# Tuning an antibody Fv against a LytTR-type domain

The target was an HTH LytTR-type domain-containing protein from Bacteroidota: MQSFFFIHLKGKFVRIDVKDIRYALSVAHHVKICVEQGTFIPHLSLKQLETILPVKSFCRVNRGTLVALNRIISFDKDEVVLKDIRFSFGDKYRKELEGKITVMLHQGGSSVKDVQSVAKKTSCAFQE

The starting Fv, with each chain numbered sequentially: VH: QVQLQQWGAGLLKPSETLSLTCGVYGESISGQLWSWVRQPPGKRLEWIGEITDSGYSLYHPSLKSRVTISLDMSKNQFSLNLTSVTAADTAVYFCARNSVESLFALDPWGQGTLVTVSS VL: DIQMTQSPSFVSASVGDRVTITCRASQGINNQLAWYQQKPGKAPKLVIYAASSLQSGVPSRFSGSGSGTEFTLTISSLQPEDFATYYCQHLIHIPSFGQGTKLEIK

Here is the predicted structure of the unmutated complex.
């Protein structure tokens, strides 16, 4: 089970613990990796970072942003909200997020737009 | 060489909307990180927020209910809207780039725009 | 929220003097600190980033040091153009600035 990795920054290797990552975003030719107590800015692509992170713990929410699922506070059709930060929510990424989380619908209440289609089975069901 | 120039109305009445624009010259705004900062007269700099064209934005919690930062990719500009202004919003407003080369410190800055909200 | 406290608030000094300005963070920010110089009526200019890295085009008489919670900006031999207000800024999540240190000619 990979719990940490190293990034190359100006000639040295710096440790990043996966549990500390809140989000990562692509800026220019760098990835801004935001952890609880700091920021790292390696010369990497977001795609390279995605290949080493646990697929069940992280989700791309738009073309330039990857978020830790356990850091999401709320979301709607337009944005994903973490503590003190908001990201635009791209339509292409909605199904991936829905497949990784469980949404409880209000009984007789307002619809949640991310579940207007068939409810997801992957969070609560066994395959036949 | 990146240069930032800003414009917008400098005199507002209470309850109006502050609207400022920052033009970026010498570089595309695509894929970069852009900020607004303000400075009330005689007081410290106050960070307002930042944005990218990929769907990321971050606003100061004290302002997030009233502030919007937007990008116009076709004009290579970004803007600040602050609704329901009061005299407390009187400040010089600056746009700035979060420089990757300087590990996201702000460089360069726009020239500043004094916005006065009448009492 | 991380609070930034500068000291002193005000320095009166002569050309040629060595001046040190300090900045304290209320919690650790590693090296994610910048120093800015601001003259009246003008936008701030970046002087130091990453606590100790000199911005391109800034004279070598400026230096920065520190990590964690305590940081300093030093001007080794003041020049007339160095009289300004200096601000530190942390870059963790919601950035914030110190209250400033005004450096005036004696």
């Amino acid at each position: 089970m990979q719990s940490f990795f190293f990034i190359h920054l100006k000639g040295k290797f710096v440790r990043i613990d996966v549990k500390d990552i809140r989000y990562a975003l692509s800026v220019a030719h760098h990835v801004k990796i935001c952890v609880e107590q700091g920021t790292f800015i390696p010369h990497l692509s977001l795609k390279q970072l995605e290949t080493i992170l646990p697929v069940k713990s992280f989700c791309r929410v738009n073309r330039g942003t990857l978020v830790a699922l356990n850091r999401i506070i709320s979301f709607d059709k337009d944005e994903v909200v973490l503590k003190d930060i908001r990201f635009s929510f791209g339509d292409k990424y909605r199904k991936e997020l829905e497949g990784k989380i469980t949404v409880m619908l209000h009984q007789g209440g307002s619809s949640v737009k991310d579940v207007q289609s068939v409810a997801k089975k992957t969070s609560c069901a066994f395959q036949e | 060489q990146v240069q930032l120039q800003q414009w917008g109305a400098g005199l507002l009445k209470p309850s109006e909307t502050l609207s400022l624009t920052c033009g970026v010259y010498g570089e595309s705004i695509s894929g970069q990180l852009w900020s607004w900062v303000r400075q009330p007269p005689g007081k410290r700099l106050e960070w307002i927020g930042e944005i990218t064209d990929s769907g990321y934005s971050l606003y100061h919690p004290s302002l997030k209910s009233r502030v919007t930062i937007s990008l116009d990719m076709s004009k290579n500009q970004f803007s600040l809207n602050l609704t329901s202004v009061t005299a407390a919003d009187t400040a010089v407003y600056f746009c700035a780039r979060n420089s990757v080369e300087s590990l996201f410190a702000l460089d360069p800055w726009g020239q500043g725009t004094l916005v006065t909200v009448s009492s | 929220d991380i609070q930034m406290t500068q000291s002193p608030s005000f320095v009166s000094a002569s050309v040629g003097d060595r001046v040190t300005i300090t900045c304290r963070a209320s919690q650790g920010i590693n090296n994610q600190l910048a120093w800015y110089q601001q003259k009246p009526g003008k936008a701030p200019k970046l002087v130091i980033y990453a606590a100790s890295s000199l911005q391109s085009g800034v004279p070598s008489r400026f230096s920065g040091s520190g990590s964690g919670t305590e940081f300093t900006l030093t001007i080794s031999s003041l020049q007339p153009e160095d009289f300004a207000t200096y601000y530190c800024q942390h870059l963790i999540h919601i950035p914030s600035f110190g209250q400033g240190t005004k450096l005036e000619i004696k």

All structures and effects on binding described here came from computation, not experiment.

## The heavy-chain CDR2 edge and the CDR3 loops

The first candidate had phenylalanine in place of heavy-chain Leu58 and was predicted to bind far worse. The leucine had rested against target Ile85, but with phenylalanine the complex could not be modelled reliably. A rigid ring may have been too bulky for that spot. The starting design remained the current lead.

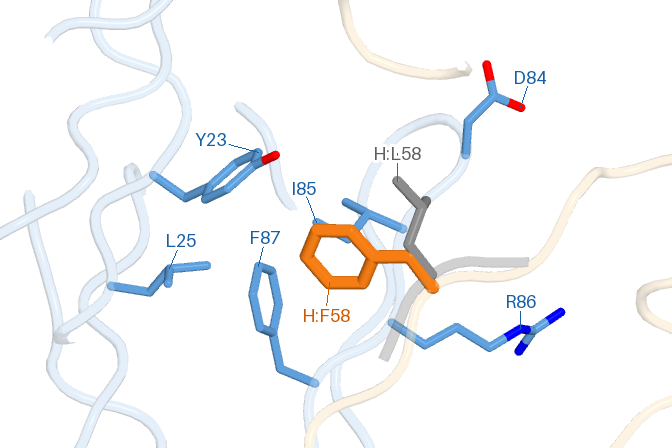
Phenylalanine (new side chain, orange) in place of heavy-chain Leu58 (old, gray), overlaid on the earlier pose near target Leu25, Ile85 and Phe87 (blue). Throughout, dashed lines are the polar contacts of just the one model drawn; the text counts only contacts that most of the models share.

Next came glycine in place of heavy-chain Phe104 with isoleucine in place of light-chain Leu91, and predicted binding was improved. The phenylalanine had covered target Val27, Lys32 and Ile41, whereas glycine only grazed Ile41. Light-chain position 91 lost its faint contact with target Thr39. Meanwhile, heavy-chain Val100 settled against target Val27 and Ile41, and light-chain Ile92 reached target Gln37. Removing the ring perhaps let its neighbors fit better, although neither change was tested alone. Both were carried forward.

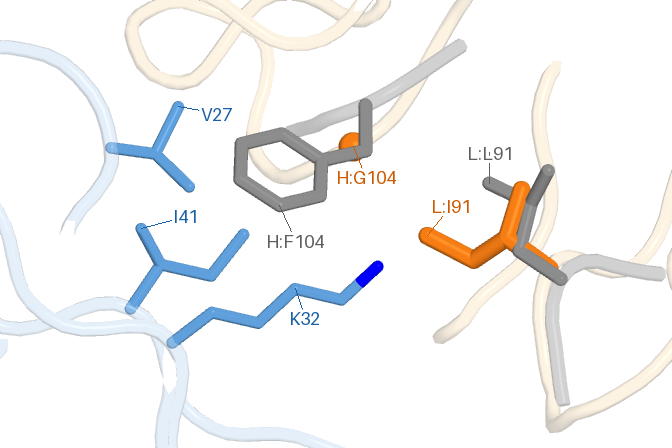
Glycine in place of heavy-chain Phe104 and isoleucine in place of light-chain Leu91, with target Val27, Lys32 and Ile41.

With lysine in place of heavy-chain Gly104, the Fv was expected to be a much weaker binder. Where glycine had brushed target Ile41, lysine gave no dependable binding arrangement. A positive charge probably sat badly between that hydrophobic residue and target Lys32. Glycine stayed.

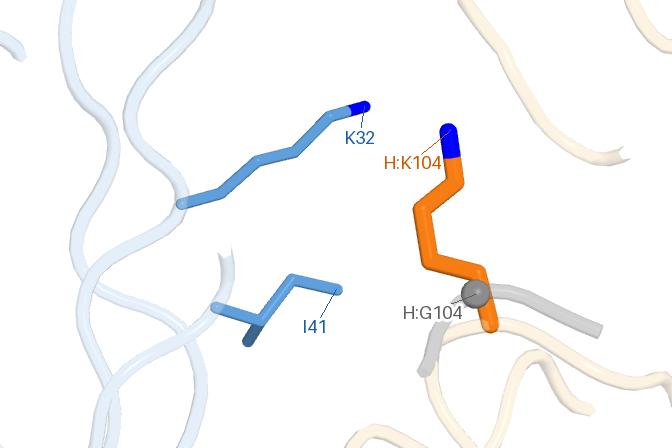
Lysine in place of heavy-chain Gly104, beside target Lys32 and Ile41.

## Around target Val27 and Ala28

Serine in place of heavy-chain Gly31 left predicted binding essentially unchanged. Either residue at this CDR1 position made a backbone-to-backbone hydrogen bond with target Ala28. Such a bond needs no side chain, which may explain why a small one added nothing. The current lead kept glycine.

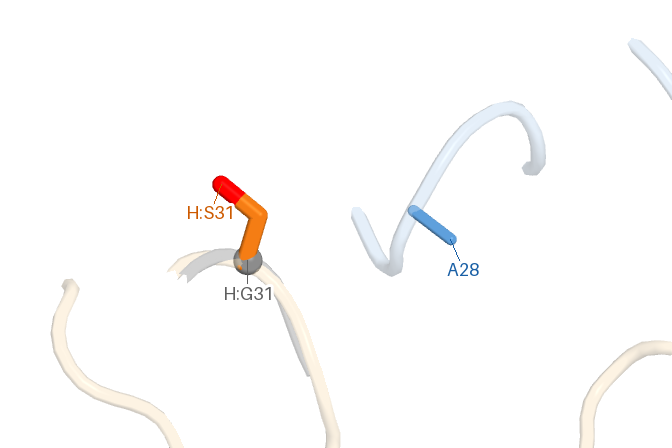
Serine in place of heavy-chain Gly31, next to target Ala28.

A candidate combining proline in place of heavy-chain Val100 with aspartate in place of light-chain Gln32 was predicted to bind better. Proline kept valine's contacts with target Val27 and His30 and gave up Ile41, which heavy-chain Leu103 picked up. In light-chain CDR1, glutamine had lain against target Gly38 and hydrogen-bonded to the Thr39 backbone, while aspartate hardly reached either. These contacts did not explain the gain. Proline may have stiffened heavy-chain CDR3, but the two effects could not be separated. This became the current lead.

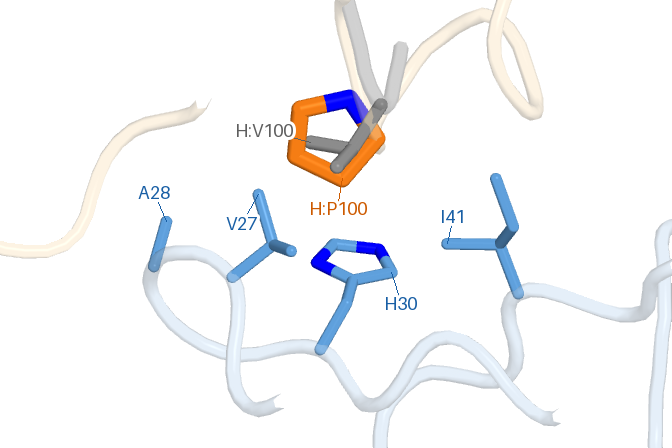
Proline in place of heavy-chain Val100, with target Val27, Ala28, His30 and Ile41.

Isoleucine in place of heavy-chain Leu33 was computed to be about neutral. Both isomers leaned on target Val27 from CDR1, apparently offering similar hydrophobic surface. Contacts appeared elsewhere, including a backbone hydrogen bond between heavy-chain Ser57 and target Arg86, but brought no clear benefit. Leucine was retained.

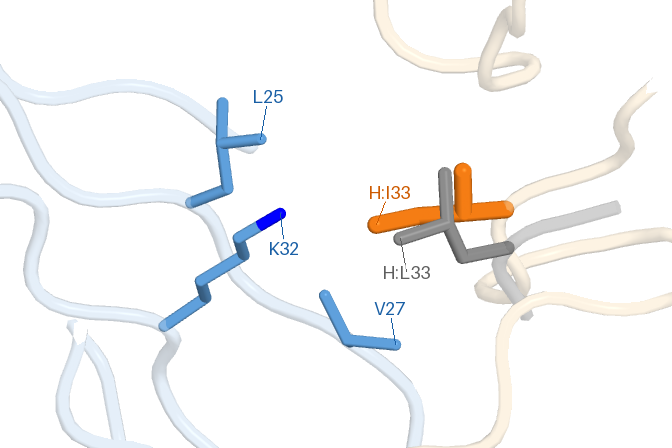
Isoleucine in place of heavy-chain Leu33, near target Leu25, Val27 and Lys32.

## Light-chain CDR2 and target Lys10

Tyrosine in place of light-chain Ser53 was computed to be favorable. Serine had only skimmed target Lys10, a loop residue, whereas tyrosine lay against it. An aromatic ring offers a broad face to lysine's long side chain, which plausibly accounted for the gain. The tyrosine joined the current lead.

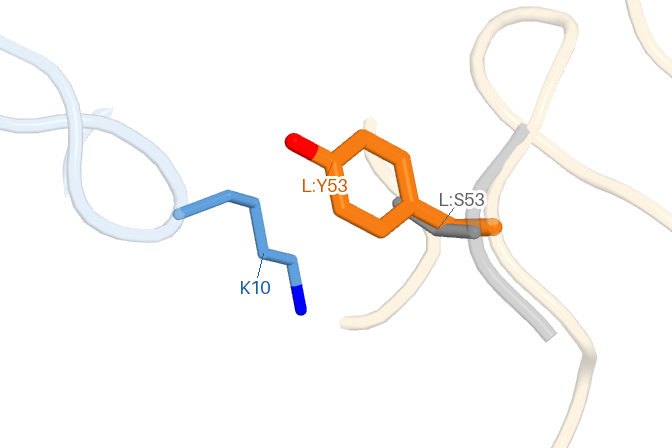
Tyrosine in place of light-chain Ser53, beside target Lys10.

## Across the heavy-chain loops

When leucine in place of heavy-chain Gly31 was paired with aspartate in place of heavy-chain Ser54, predicted binding was sharply reduced. The glycine had hydrogen-bonded to target Ala28, and the CDR2 serine had contacted target Arg63 and made a backbone hydrogen bond to Asn62. No trustworthy model of the new complex emerged. Leucine may have crowded the Ala28 loop, or aspartate may have been costly to strip of water despite the nearby arginine. Neither change was kept.

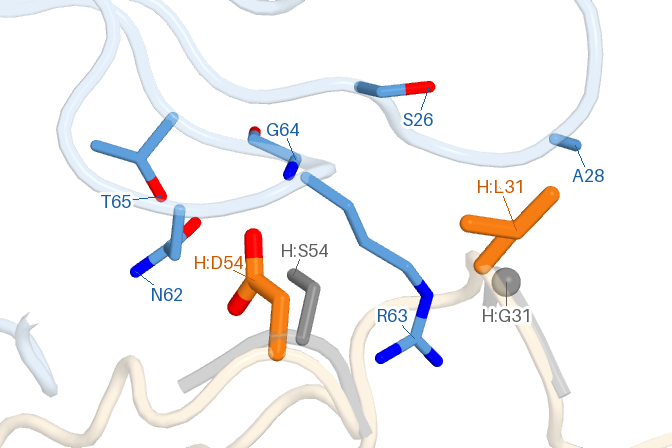
Leucine in place of heavy-chain Gly31 and aspartate in place of heavy-chain Ser54, overlaid on the earlier pose near target Ala28, Asn62 and Arg63.

The candidate with tryptophan in place of heavy-chain Asn98 was expected to be a stronger binder. This CDR3 asparagine had made no consistent contact with the target, but tryptophan spread across target Val27, Lys32 and Ile41, the patch once covered by heavy-chain Phe104. Its large ring likely suited the two branched hydrophobic residues and the hydrocarbon stem of the lysine. The change was adopted.

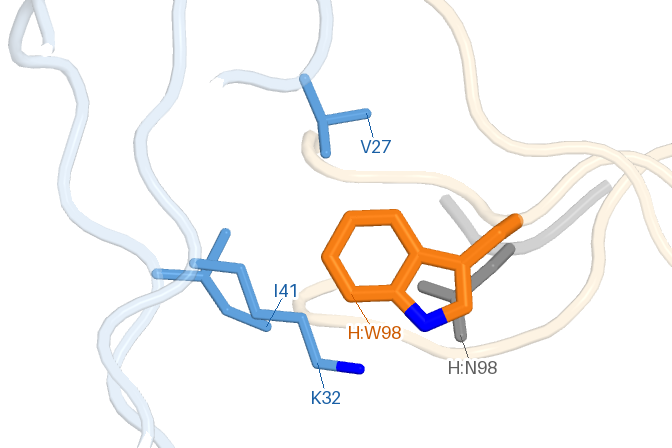
Tryptophan in place of heavy-chain Asn98, with target Val27, Lys32 and Ile41.

## The tip of heavy-chain CDR2

Predicted binding was about the same with leucine in place of heavy-chain Ser54. Leucine kept the contact with target Arg63 and added packing and a backbone hydrogen bond with target Gly64, while the bond to target Asn62 passed to heavy-chain Gly55. However, heavy-chain Asp53 lost its salt bridge to target Arg63, so gains and losses may have cancelled. Serine stayed.

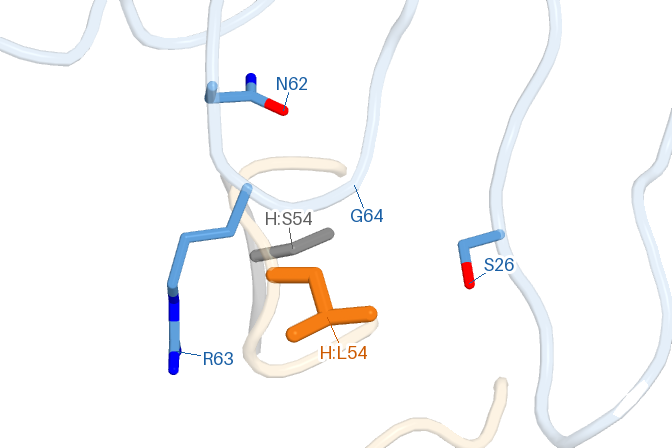
Leucine in place of heavy-chain Ser54, near target Asn62, Arg63 and Gly64.

Asparagine in place of heavy-chain Gly55 was computed to be unfavorable. The new residue met target Asn62 and Ser88, but glycine's backbone-to-backbone hydrogen bond with Ser88 disappeared. Glycine can adopt backbone angles that strain other residues, and this turn may have relied on that freedom. The current lead stood.

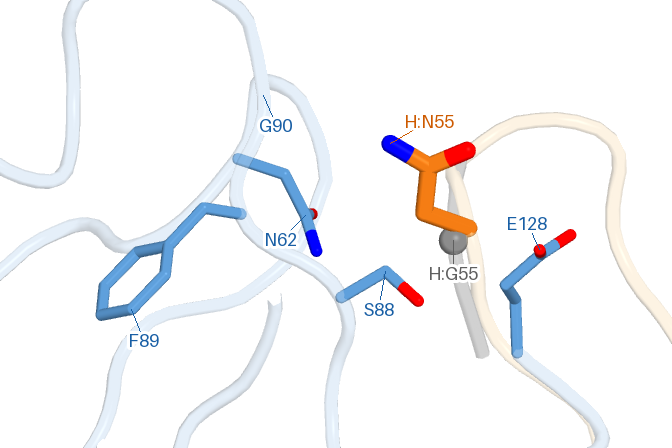
Asparagine in place of heavy-chain Gly55, with target Asn62, Ser88 and Phe89.

Alanine in place of heavy-chain Gly55 gave an Fv predicted to bind worse. It made only glancing contact with target Asn62 and Ser88, the Ser88 hydrogen bond was again missing, and heavy-chain Ser54 lost hold of target Asn62 and Arg63. Even a methyl group seemed enough to disturb the turn, and the change was dropped.

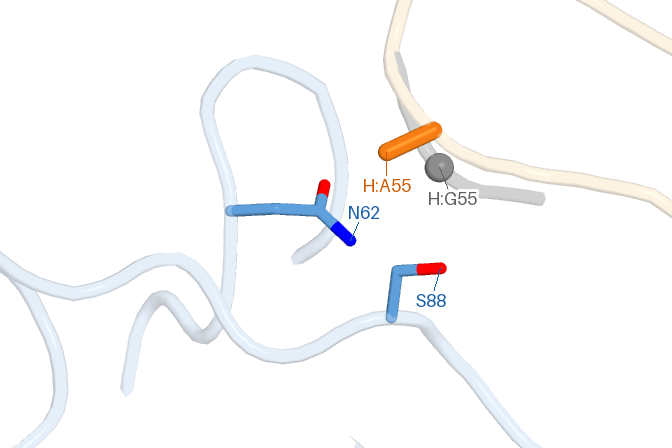
Alanine in place of heavy-chain Gly55, beside target Asn62 and Ser88.

Glutamate in place of heavy-chain Gly55, together with tyrosine in place of light-chain Asp32, greatly reduced predicted binding. Glutamate contacted target Asn62 and Ser88 and preserved the backbone hydrogen bond, and tyrosine sat more firmly on target Thr39 than aspartate had. Yet packing was lost between heavy-chain Ser54 and target Arg63, and between light-chain Tyr49 and target Lys10. Either change could have been responsible, but keeping the Ser88 bond was evidently not sufficient. Both were discarded.

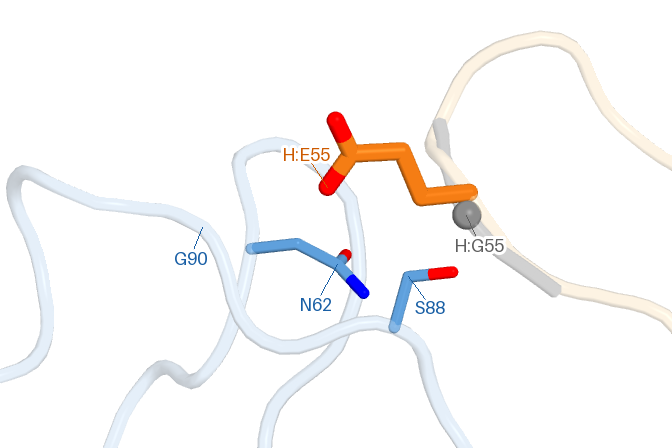
Glutamate in place of heavy-chain Gly55, near target Asn62, Ser88 and Gly90.

Leucine in place of heavy-chain Ser54 plus methionine in place of heavy-chain Leu58 made little difference to predicted binding. Leucine again engaged target Gly64, while heavy-chain Asp53 lost both its salt bridge and its hydrogen bond to target Arg63. Methionine touched target Ile85 more lightly than Leu58 had, and its flexibility perhaps let it fit where phenylalanine could not. Neither change was taken up.

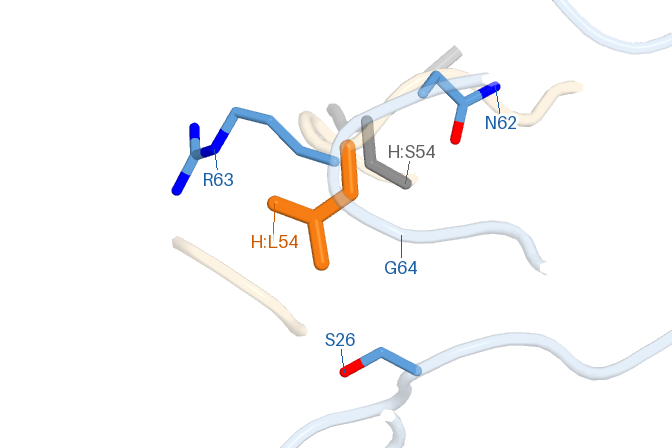
Leucine in place of heavy-chain Ser54, with target Ser26, Asn62, Arg63 and Gly64.

## The whole interface

The best design overall carried heavy-chain Trp98, Pro100 and Gly104 with light-chain Asp32, Tyr53 and Ile91. It was predicted to bind far better than the starting Fv, and its interface was modelled with confidence.

Its sequence: VH: QVQLQQWGAGLLKPSETLSLTCGVYGESISGQLWSWVRQPPGKRLEWIGEITDSGYSLYHPSLKSRVTISLDMSKNQFSLNLTSVTAADTAVYFCARWSPESLGALDPWGQGTLVTVSS VL: DIQMTQSPSFVSASVGDRVTITCRASQGINNDLAWYQQKPGKAPKLVIYAASYLQSGVPSRFSGSGSGTEFTLTISSLQPEDFATYYCQHIIHIPSFGQGTKLEIK

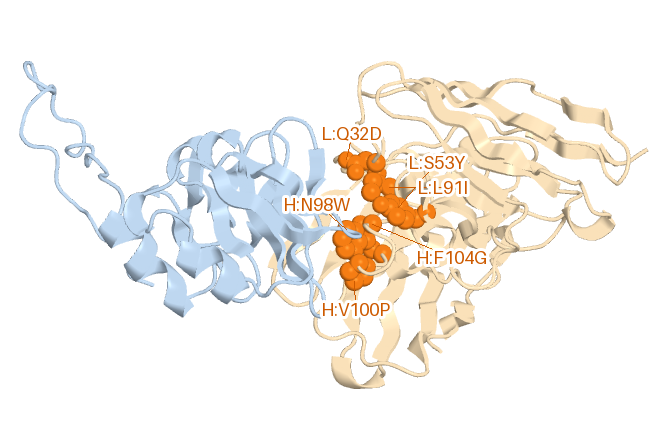
The final complex, with the target pale blue, the Fv pale orange and side chains that differ from the start as orange spheres.

The predictions most clearly favored aromatic residues at two places: heavy-chain position 98, over target Val27, Lys32 and Ile41, and light-chain position 53, against target Lys10. Proline and glycine at heavy-chain positions 100 and 104 were favored too, but each only in company with a light-chain change.

The favored models also kept acidic heavy-chain Glu50 and Asp53 in salt bridges with target Lys32 and Arg63, respectively. Heavy-chain Tyr56 covered hydrophobic target Leu25, Ile85 and Phe87, helped at Ile85 by an aliphatic residue at heavy-chain position 58. Backbone hydrogen bonds to target Ala28 and Ser88 were well served by a small residue at heavy-chain position 31 and glycine at 55.

On the heavy chain, the predictions argued against phenylalanine at 58, lysine at 104, leucine at 31 combined with aspartate at 54, and giving up the glycine at 55.